Biochemist: The target is bacterial large ribosomal subunit protein uL23: MEHYEIVRGPVVTEKTTLQKELNNQVTLKVDKRANRVQIKDAVEKSFNTKVKQVRTIKVKGKVKQRGKIIGKRKDWKKAIVTLMPGQRIDFFEGV

The starting design is a 94-residue minibinder: GKLYREFLRIAEKIIKNYPKKLARIMRETAREIAKILVDLKKNGDYDDANDDLEDIRHRSLKRVKKIGSKEDVNEFFRFYFTIFTLFLKLLINQ

Backbone model:
């Protein structure tokens, strides 16, 4: 499984905007089959950084309605990734 | 809006360093992400914003796979995280 298949992308929440400033954390959407070791490896290799900790949380998909179309968001896995002190993902800094 | 233009102004500084074919997809992606940022600031709907962010990431990545090498796909993936950092910075500061 390619690293971009394991790490599907970052997630924005009110908490992540505060947590990034205080804890050097990034919140990611990840493949449901991925475990913490796979997620850590994917992040470290994709972004040439060092990960201190990965926490995972199963998130239940919510029902949504857009006009007359009713759907349910799929269940997904959230990963909260803490980088080692002094470590960062290069493009985070380059902005 | 001002937020939309500021996002794109900064994003272009990043995008201009990439090859032309990849940069085109990146600019289209950046415009959609800028719109998502503006919408999120207006309505506070993080669930919709995340749905839209994932959708544009998926669609843009698929387009890069059609026209580029595996290296181009990895470049786009890394670009997406950079642009998301810009998204967060402007979200916090506004």
């Amino acid at each position: 499984m390619e690293h971009y298949e394991i790490v599907r992308g970052p997630v924005v929440t009110e908490k992540t905007t505060l947590q990034k400033e205080l804890n050097n954390q990034v919140t990611l959407k990840v493949d449901k089959r991925a475990n913490r070791v796979q997620i850590k490896d994917a992040v470290e290799k994709s972004f040439n950084t060092k990960v201190k900790q990965v926490r995972t949380i199963k998130v239940k998909g919510k029902v949504k309605q857009r006009g007359k179309i009713i759907g349910k968001r799929k269940d997904w896995k959230k990963a909260i990734v803490t980088l080692m002190p002094g470590q960062r993902i290069d493009f985070f800094e380059g902005v | 809006g001002k937020l939309y233009r500021e996002f794109l102004r900064i994003a272009e500084k990043i995008i201009k360093n990439y090859p032309k074919k990849l940069a085109r997809i990146m600019r289209e992606t950046a415009r959609e992400i800028a719109k998502i940022l503006v919408d999120l600031k207006k309505n506070g709907d993080y669930d919709d914003a995340n749905d839209d962010l994932e959708d544009i990431r998926h669609r843009s990545l698929k387009r890069v796979k059609k026209i580029g090498s595996k290296e181009d796909v990895n470049e786009f993936f890394r670009f997406y995280f950079t642009i998301f950092t810009l998204f967060l910075k402007l979200l916090i500061n506004q």

Where do they meet?

Structural biologist: All structures and outcomes here are computed predictions, not assay results. Binder helix 4 lies across the target's Tyr4, Val7, Pro10, Val12, Phe47, Phe91 and Phe92. Acidic residues on binder helix 3 pair with the target's Lys29, Lys62, Lys64, Arg66 and Arg73. Each step alters the parent sequence, the best design so far, and its changes are kept only if the design improves.

Biochemist: What does Thr82→Leu, on helix 4, do to complex formation?

Structural biologist: It is predicted to leave it about the same. Threonine rests against target Phe91, whereas leucine only grazes that ring and the neighbouring Ile89 and Asp90, so its extra hydrophobic surface seems to go unused.

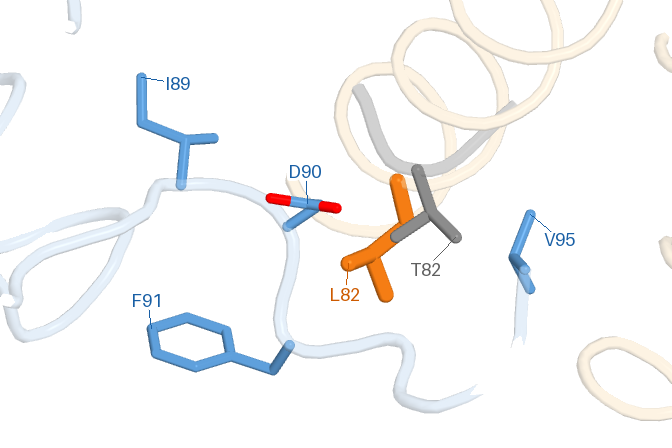
Thr82→Leu, with the old side chain gray, the new one orange, and target Ile89, Asp90, Phe91 and Val95 blue. Each close-up shows one of several predicted models, with close polar atoms joined by dashes; the description keeps to bonds found in a majority of the models.

Biochemist: What consequence do Phe77→Tyr, Thr85→Met, Lys89→Asp and Ile92→Ala have for binding?

Structural biologist: Predicted binding is essentially unchanged. Tyrosine adds a hydrogen bond to the target's Val7 backbone, methionine reaches further to target Val26 and Phe91, and aspartate pairs with target Lys20. Alanine largely gives up target Thr17, so gains and losses along helix 4 may cancel.

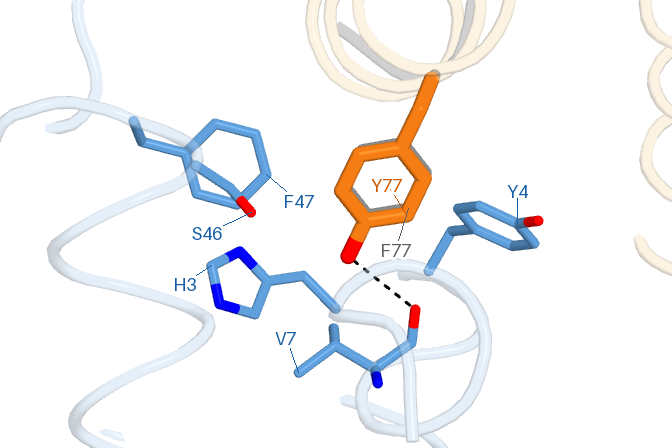
Phe77→Tyr beside target Tyr4, Val7, Ser46 and Phe47.

Biochemist: Is the effect of Asn74→Met, Phe77→Tyr, Thr82→Gln and Phe84→Val on affinity positive, negative or null?

Structural biologist: Positive, by prediction, and this becomes the parent sequence. Tyrosine keeps the aromatic packing while its hydroxyl bonds to the target's Val7 backbone. Glutamine touches target Phe92 as well as Phe91, and methionine skims target Tyr4 and Ser46. The smaller valine retains target Pro10 but releases Val11 and Val12. No single change can take the credit.

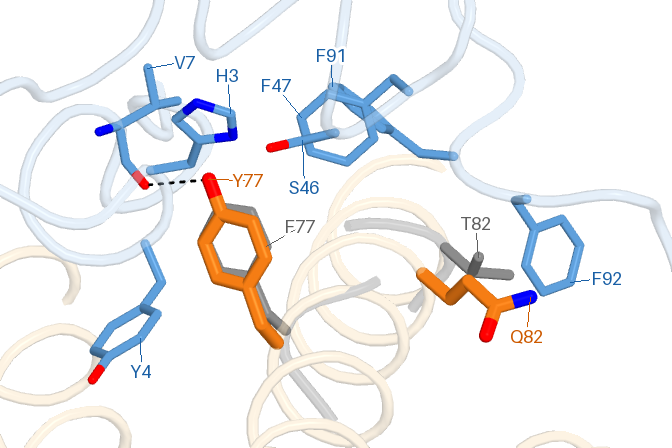
Phe77→Tyr and Thr82→Gln with target Tyr4, Val7, Phe47, Phe91 and Phe92.

Biochemist: How does Glu54→Asp, on helix 3, affect complex formation?

Structural biologist: It is predicted to make little difference. The shorter acid still pairs with target Arg8 and lies against Lys29, now forming a salt bridge there too. Either length appears to suit these basic neighbours.

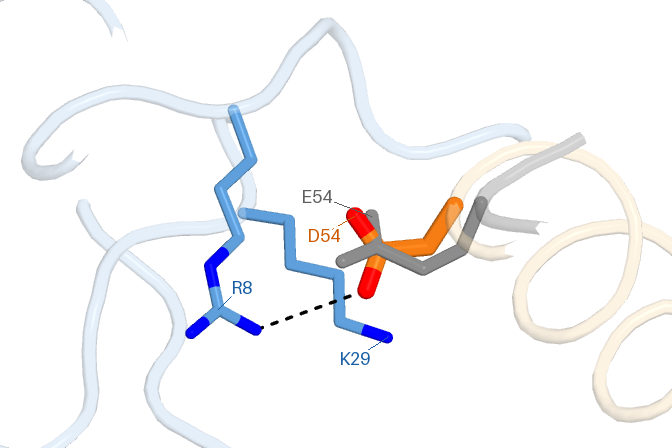
Glu54→Asp with target Arg8 and Lys29.

Biochemist: What happens to binding with Lys65→His, further along that helix?

Structural biologist: Modelled binding stays about level. Histidine, like lysine, leans on target Tyr4 and hydrogen-bonds to it, apparently doing the same job.

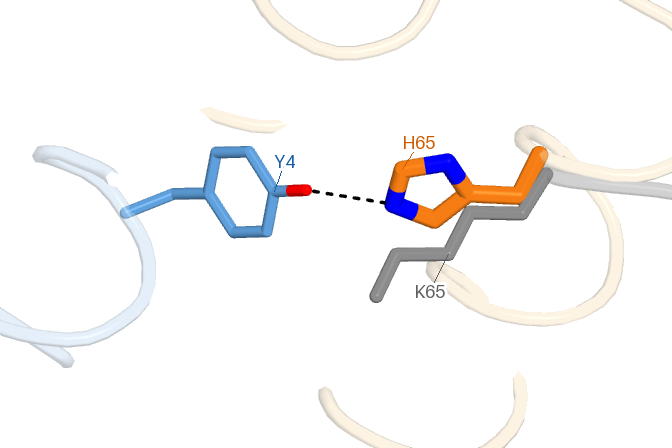
Lys65→His beside target Tyr4.

Biochemist: Which way does affinity move with Glu54→Asp, Gln82→Glu, Val84→Phe and Thr85→Met?

Structural biologist: The predicted effect is negative. Aspartate pairs with target Lys29 instead of Arg8, and both glutamate and methionine lose target Phe92. Phenylalanine regains target Val11 and Val12, but that broader contact does not rescue the combination.

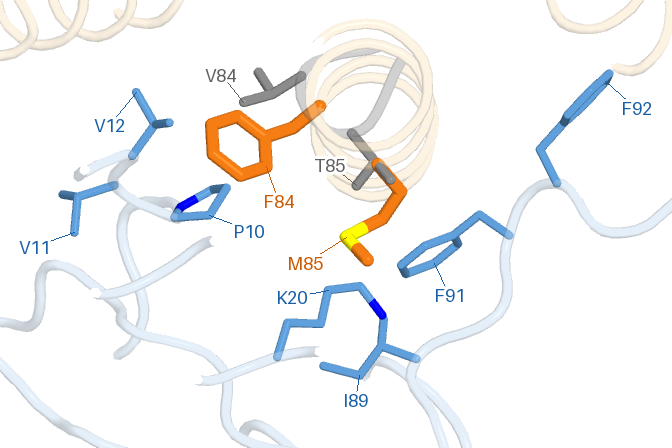
Thr85→Met and Val84→Phe with target Pro10, Val11, Val12, Phe91 and Phe92.

Biochemist: What is the outlook for complex formation with Ile10→Phe, Val73→Ile, Phe81→Leu and Lys89→Asp?

Structural biologist: It is predicted to be disfavoured. Binder Phe81 spans target Val7 through Pro10, plus Phe47 and Phe91; leucine keeps only Phe47. On helix 1, the new phenylalanine loses isoleucine's hold on target Phe92 and Val95. Binder Ile73 still meets target Tyr4 and aspartate pairs with target Lys20, so lost hydrophobic packing is the likelier cause.

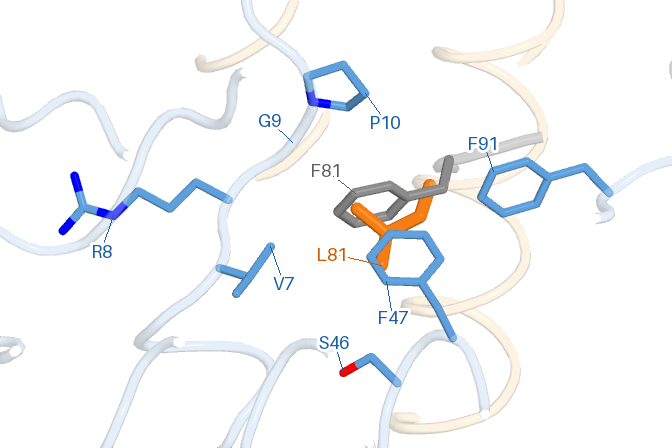
Phe81→Leu among target Val7, Pro10, Phe47 and Phe91.

Biochemist: How does binding respond to Ile10→Asn, Asp51→Phe, Glu54→Lys and Arg57→Lys?

Structural biologist: It is predicted to become far weaker, and no reliable bound arrangement emerges. In the parent sequence, the two acids pair with target Arg73 and Arg8, arginine bonds to the target backbone, and isoleucine meets target Phe92 and Val95. Removing one negative charge and reversing another beside a basic surface plausibly contributes.

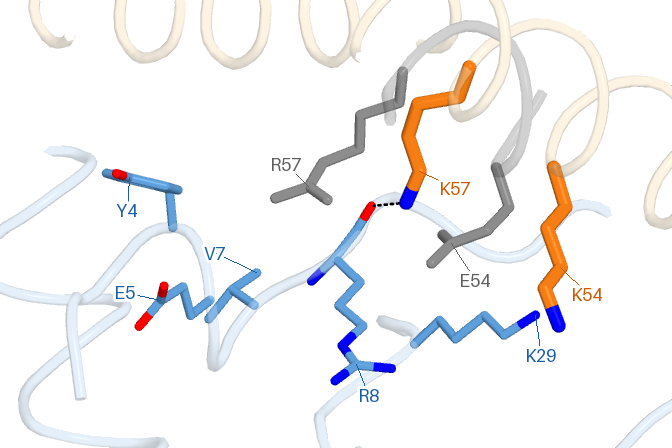
Arg57→Lys and Glu54→Lys with target Tyr4, Arg8 and Lys29.

Biochemist: Is Thr85→Asn positive, negative or null for affinity?

Structural biologist: Roughly null in the prediction. Threonine touches target Phe91 and Phe92, while the more polar asparagine keeps only Phe92, a loss that appears tolerable.

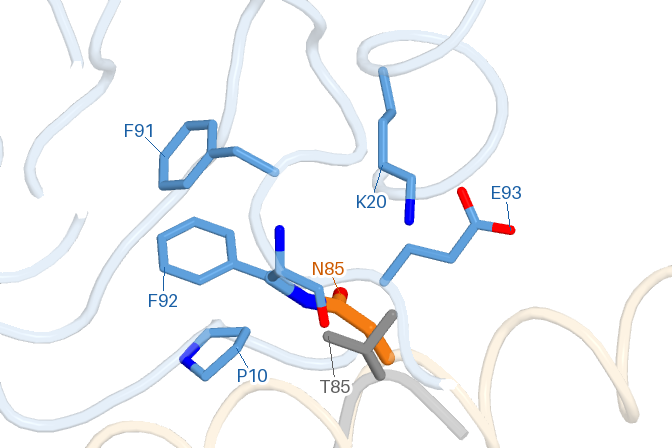
Thr85→Asn near target Phe91 and Phe92.

Biochemist: What would Phe81→Lys do to complex formation?

Structural biologist: It is predicted to be strongly disfavoured. Lysine abandons the ring's whole hydrophobic pocket and merely brushes target Ser46, while binder Ile10 and Ile14 lose target Phe92. The cost of burying a charge probably keeps lysine out, leaving the pocket unfilled.

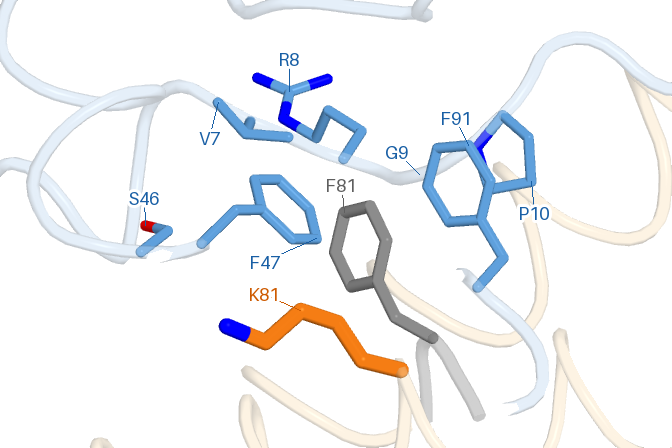
Phe81→Lys with target Val7, Pro10, Ser46, Phe47 and Phe91.

Biochemist: What follows for binding from Asp45→Glu, Asp51→Asn, Met74→Gln and Tyr77→Asn?

Structural biologist: Binding is expected to weaken. Binder Asn77 keeps target Tyr4 but loses Val7, Phe47 and the backbone hydrogen bond. Neutral Asn51 on the binder touches target Arg73 without the salt bridge. The other two changes remove only glancing contacts, so they probably matter less.

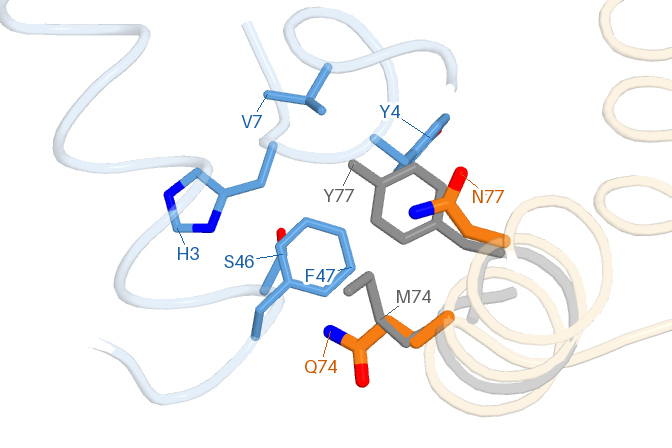
Tyr77→Asn and Met74→Gln near target Tyr4, Val7, Ser46 and Phe47.

Biochemist: And the effect on affinity of Asn17→Phe, Glu54→Asp, Gln82→Glu and Thr85→Met?

Structural biologist: The computed effect is about null. Binder position 17 has no lasting contact either way. Aspartate pairs with target Lys29, glutamate keeps target Phe91, and methionine shifts to target Pro10, Val26 and Asp90. Those three changes fare worse when accompanied by Val84→Phe, which suggests that the bulky ring is the liability in that earlier step.

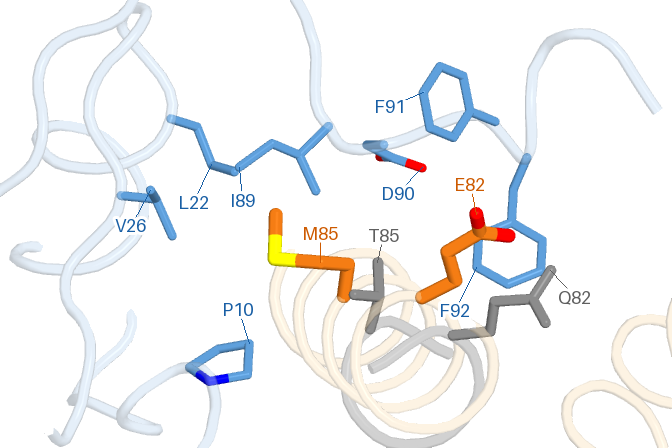
Thr85→Met and Gln82→Glu with target Pro10, Val26, Asp90 and Phe91.

Biochemist: How does complex formation fare with Thr85→Trp?

Structural biologist: It is predicted to be largely unaffected. Tryptophan keeps target Phe91 and trades Phe92 for Pro10, Leu22 and Val26. With asparagine also tolerated, this position seems fairly indifferent to size and polarity.

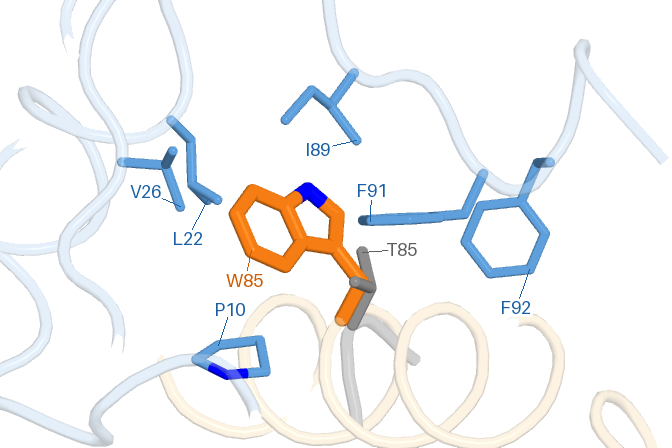
Thr85→Trp among target Pro10, Leu22, Val26 and Phe91.

Biochemist: What do Lys13→Val, Phe81→Trp, Val84→Thr and Leu88→Val mean for binding?

Structural biologist: Predicted binding becomes weaker. Tryptophan occupies much the same pocket as phenylalanine, and threonine still meets target Pro10. However, the shorter valines at 13 and 88 scarcely reach target Val95 and Val12, respectively, and binder Tyr77 loses target Phe47. The blame cannot be pinned on tryptophan alone.

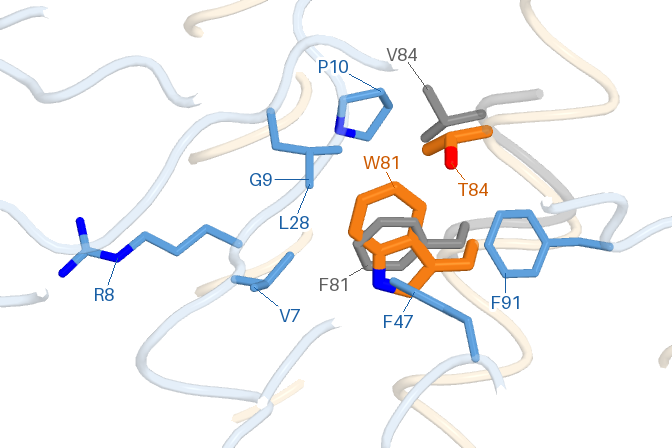
Phe81→Trp and Val84→Thr with target Val7, Pro10, Leu28, Phe47 and Phe91.

Biochemist: Do Asp47→Gln, Asn50→Leu, Arg57→Leu and Val84→Phe raise affinity, lower it or neither?

Structural biologist: They lower predicted affinity. Glutamine loses the salt bridge to target Lys62. Leucine side chains cannot hydrogen-bond, so position 50 loses its link to the target's Val12 backbone, and 57 its links to the target's Tyr4 and Arg8 backbone. Phenylalanine adds target Gly9, apparently little compensation.

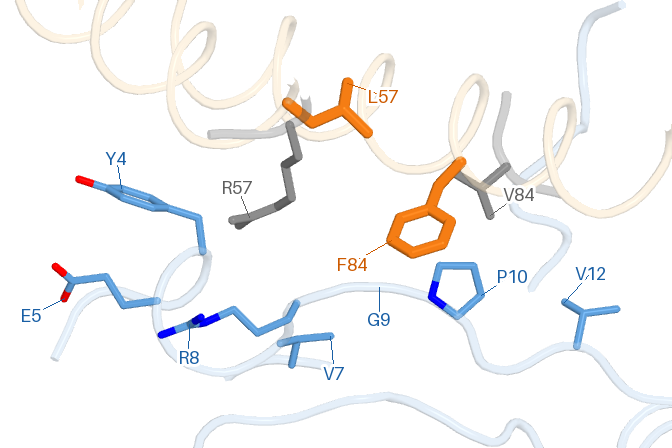
Arg57→Leu and Val84→Phe with target Tyr4, Arg8, Gly9 and Pro10.

Biochemist: What is the outcome of Phe81→Asp for complex formation?

Structural biologist: It is predicted to be heavily disfavoured, with no dependable placement of the binder. The new contacts are therefore unknown, but a small, charged group is a poor substitute for a ring lying among target Val7, Pro10, Phe47 and Phe91. Neither charge seems welcome here.

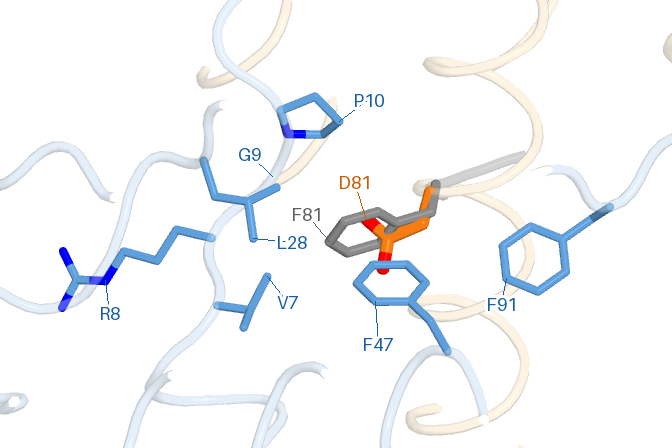
Phe81→Asp with target Val7, Pro10, Phe47 and Phe91.

Biochemist: What consequence does Leu88→Gln have for binding?

Structural biologist: Binding is predicted to become stronger, and this is now the parent sequence. Both side chains rest on target Val12 from helix 4, so the local contact does not explain the gain. Elsewhere, binder Asp51 and Asp52 gain salt bridges to target Lys64 and Arg66, perhaps reflecting a small shift in how the binder sits.

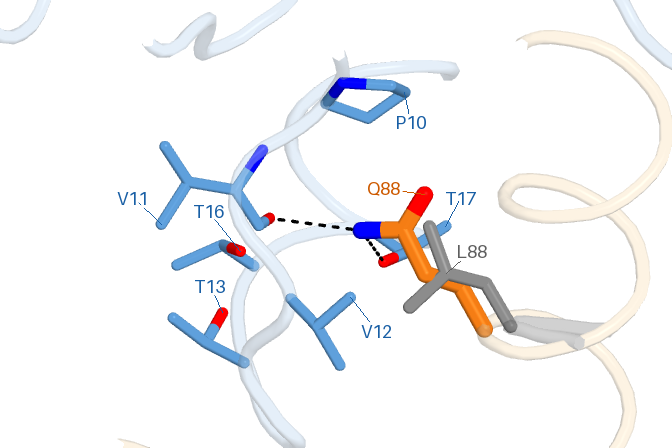
Leu88→Gln near target Val12, Thr13 and Thr17.

Biochemist: What sign is the effect of Asp47→Glu, Arg57→Asp, Tyr77→Leu and Ile92→His on affinity?

Structural biologist: Negative, as modelled. Glutamate preserves the pairing with target Lys62, and histidine exchanges target Thr17 for Glu14, Thr16 and a bond to the Lys15 backbone. But binder positions 57 and 77 both lose their hydrogen bonds to the target backbone, and leucine misses target Val7 and Phe47. Those losses probably dominate.

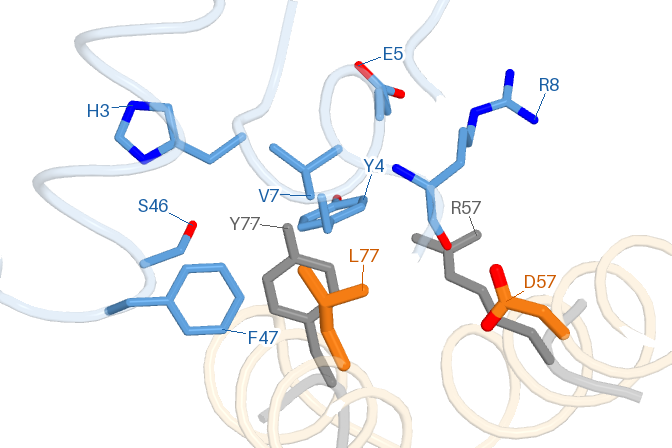
Tyr77→Leu and Arg57→Asp with target Tyr4, Val7, Arg8 and Phe47.

Biochemist: How do Asp47→Ser, Asn50→His, Leu53→Met and Gln82→Phe bear on complex formation?

Structural biologist: It is predicted to be strongly disfavoured. Serine forfeits the salt bridge to target Lys62. Histidine and phenylalanine still touch the target, but the hydrogen bonds to its backbone at Val12 and Phe91 disappear. Methionine, like leucine, hardly reaches target Val12. Binder Asp51 and Asp52 also lose salt bridges, suggesting wider disruption of the polar contacts.

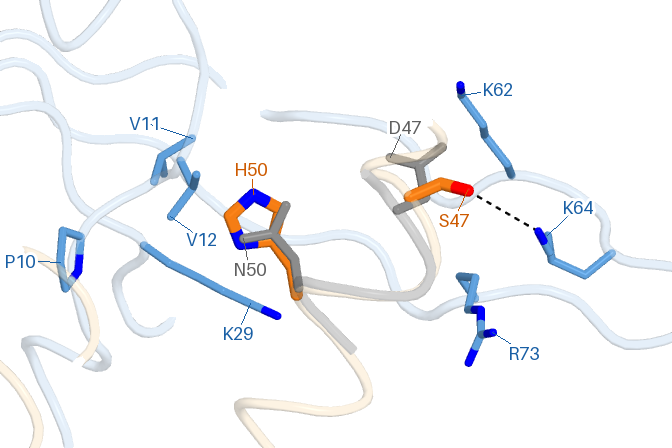
Asn50→His and Asp47→Ser with target Val11, Val12, Lys62 and Arg73.

Biochemist: Which design comes out best overall?

Structural biologist: The one carrying Asn74→Met, Phe77→Tyr, Thr82→Gln, Phe84→Val and Leu88→Gln: GKLYREFLRIAEKIIKNYPKKLARIMRETAREIAKILVDLKKNGDYDDANDDLEDIRHRSLKRVKKIGSKEDVMEFYRFYFQIVTLFQKLLINQ

It is predicted to bind far better than the starting design, with a confidently modelled interface.

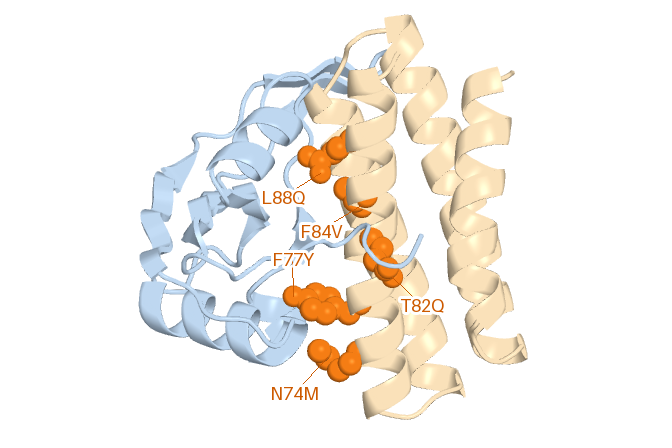
The final complex, with the target pale blue, the binder pale orange and side chains that differ from the start as orange spheres.

Biochemist: So what does this target want from a binder?

Structural biologist: Most clearly, the predictions favour phenylalanine at binder position 81, in the pocket formed by target Val7, Pro10, Phe47 and Phe91. They also favour side chains that hydrogen-bond to the target backbone, namely binder Asn50, Arg57, Tyr77 and perhaps Gln82, along with acids at 47, 51 and 54 facing the target's basic residues. That evidence comes mostly from combined changes, so it is less certain.

Glutamine is preferred to leucine at binder position 88, and valine probably to phenylalanine at 84. Position 85 accepts varied side chains, 65 takes lysine or histidine, and 54 takes either acid. The predictions argue against a charge at 81, stripping acids from helix 3, or trading backbone hydrogen bonds for hydrophobic bulk.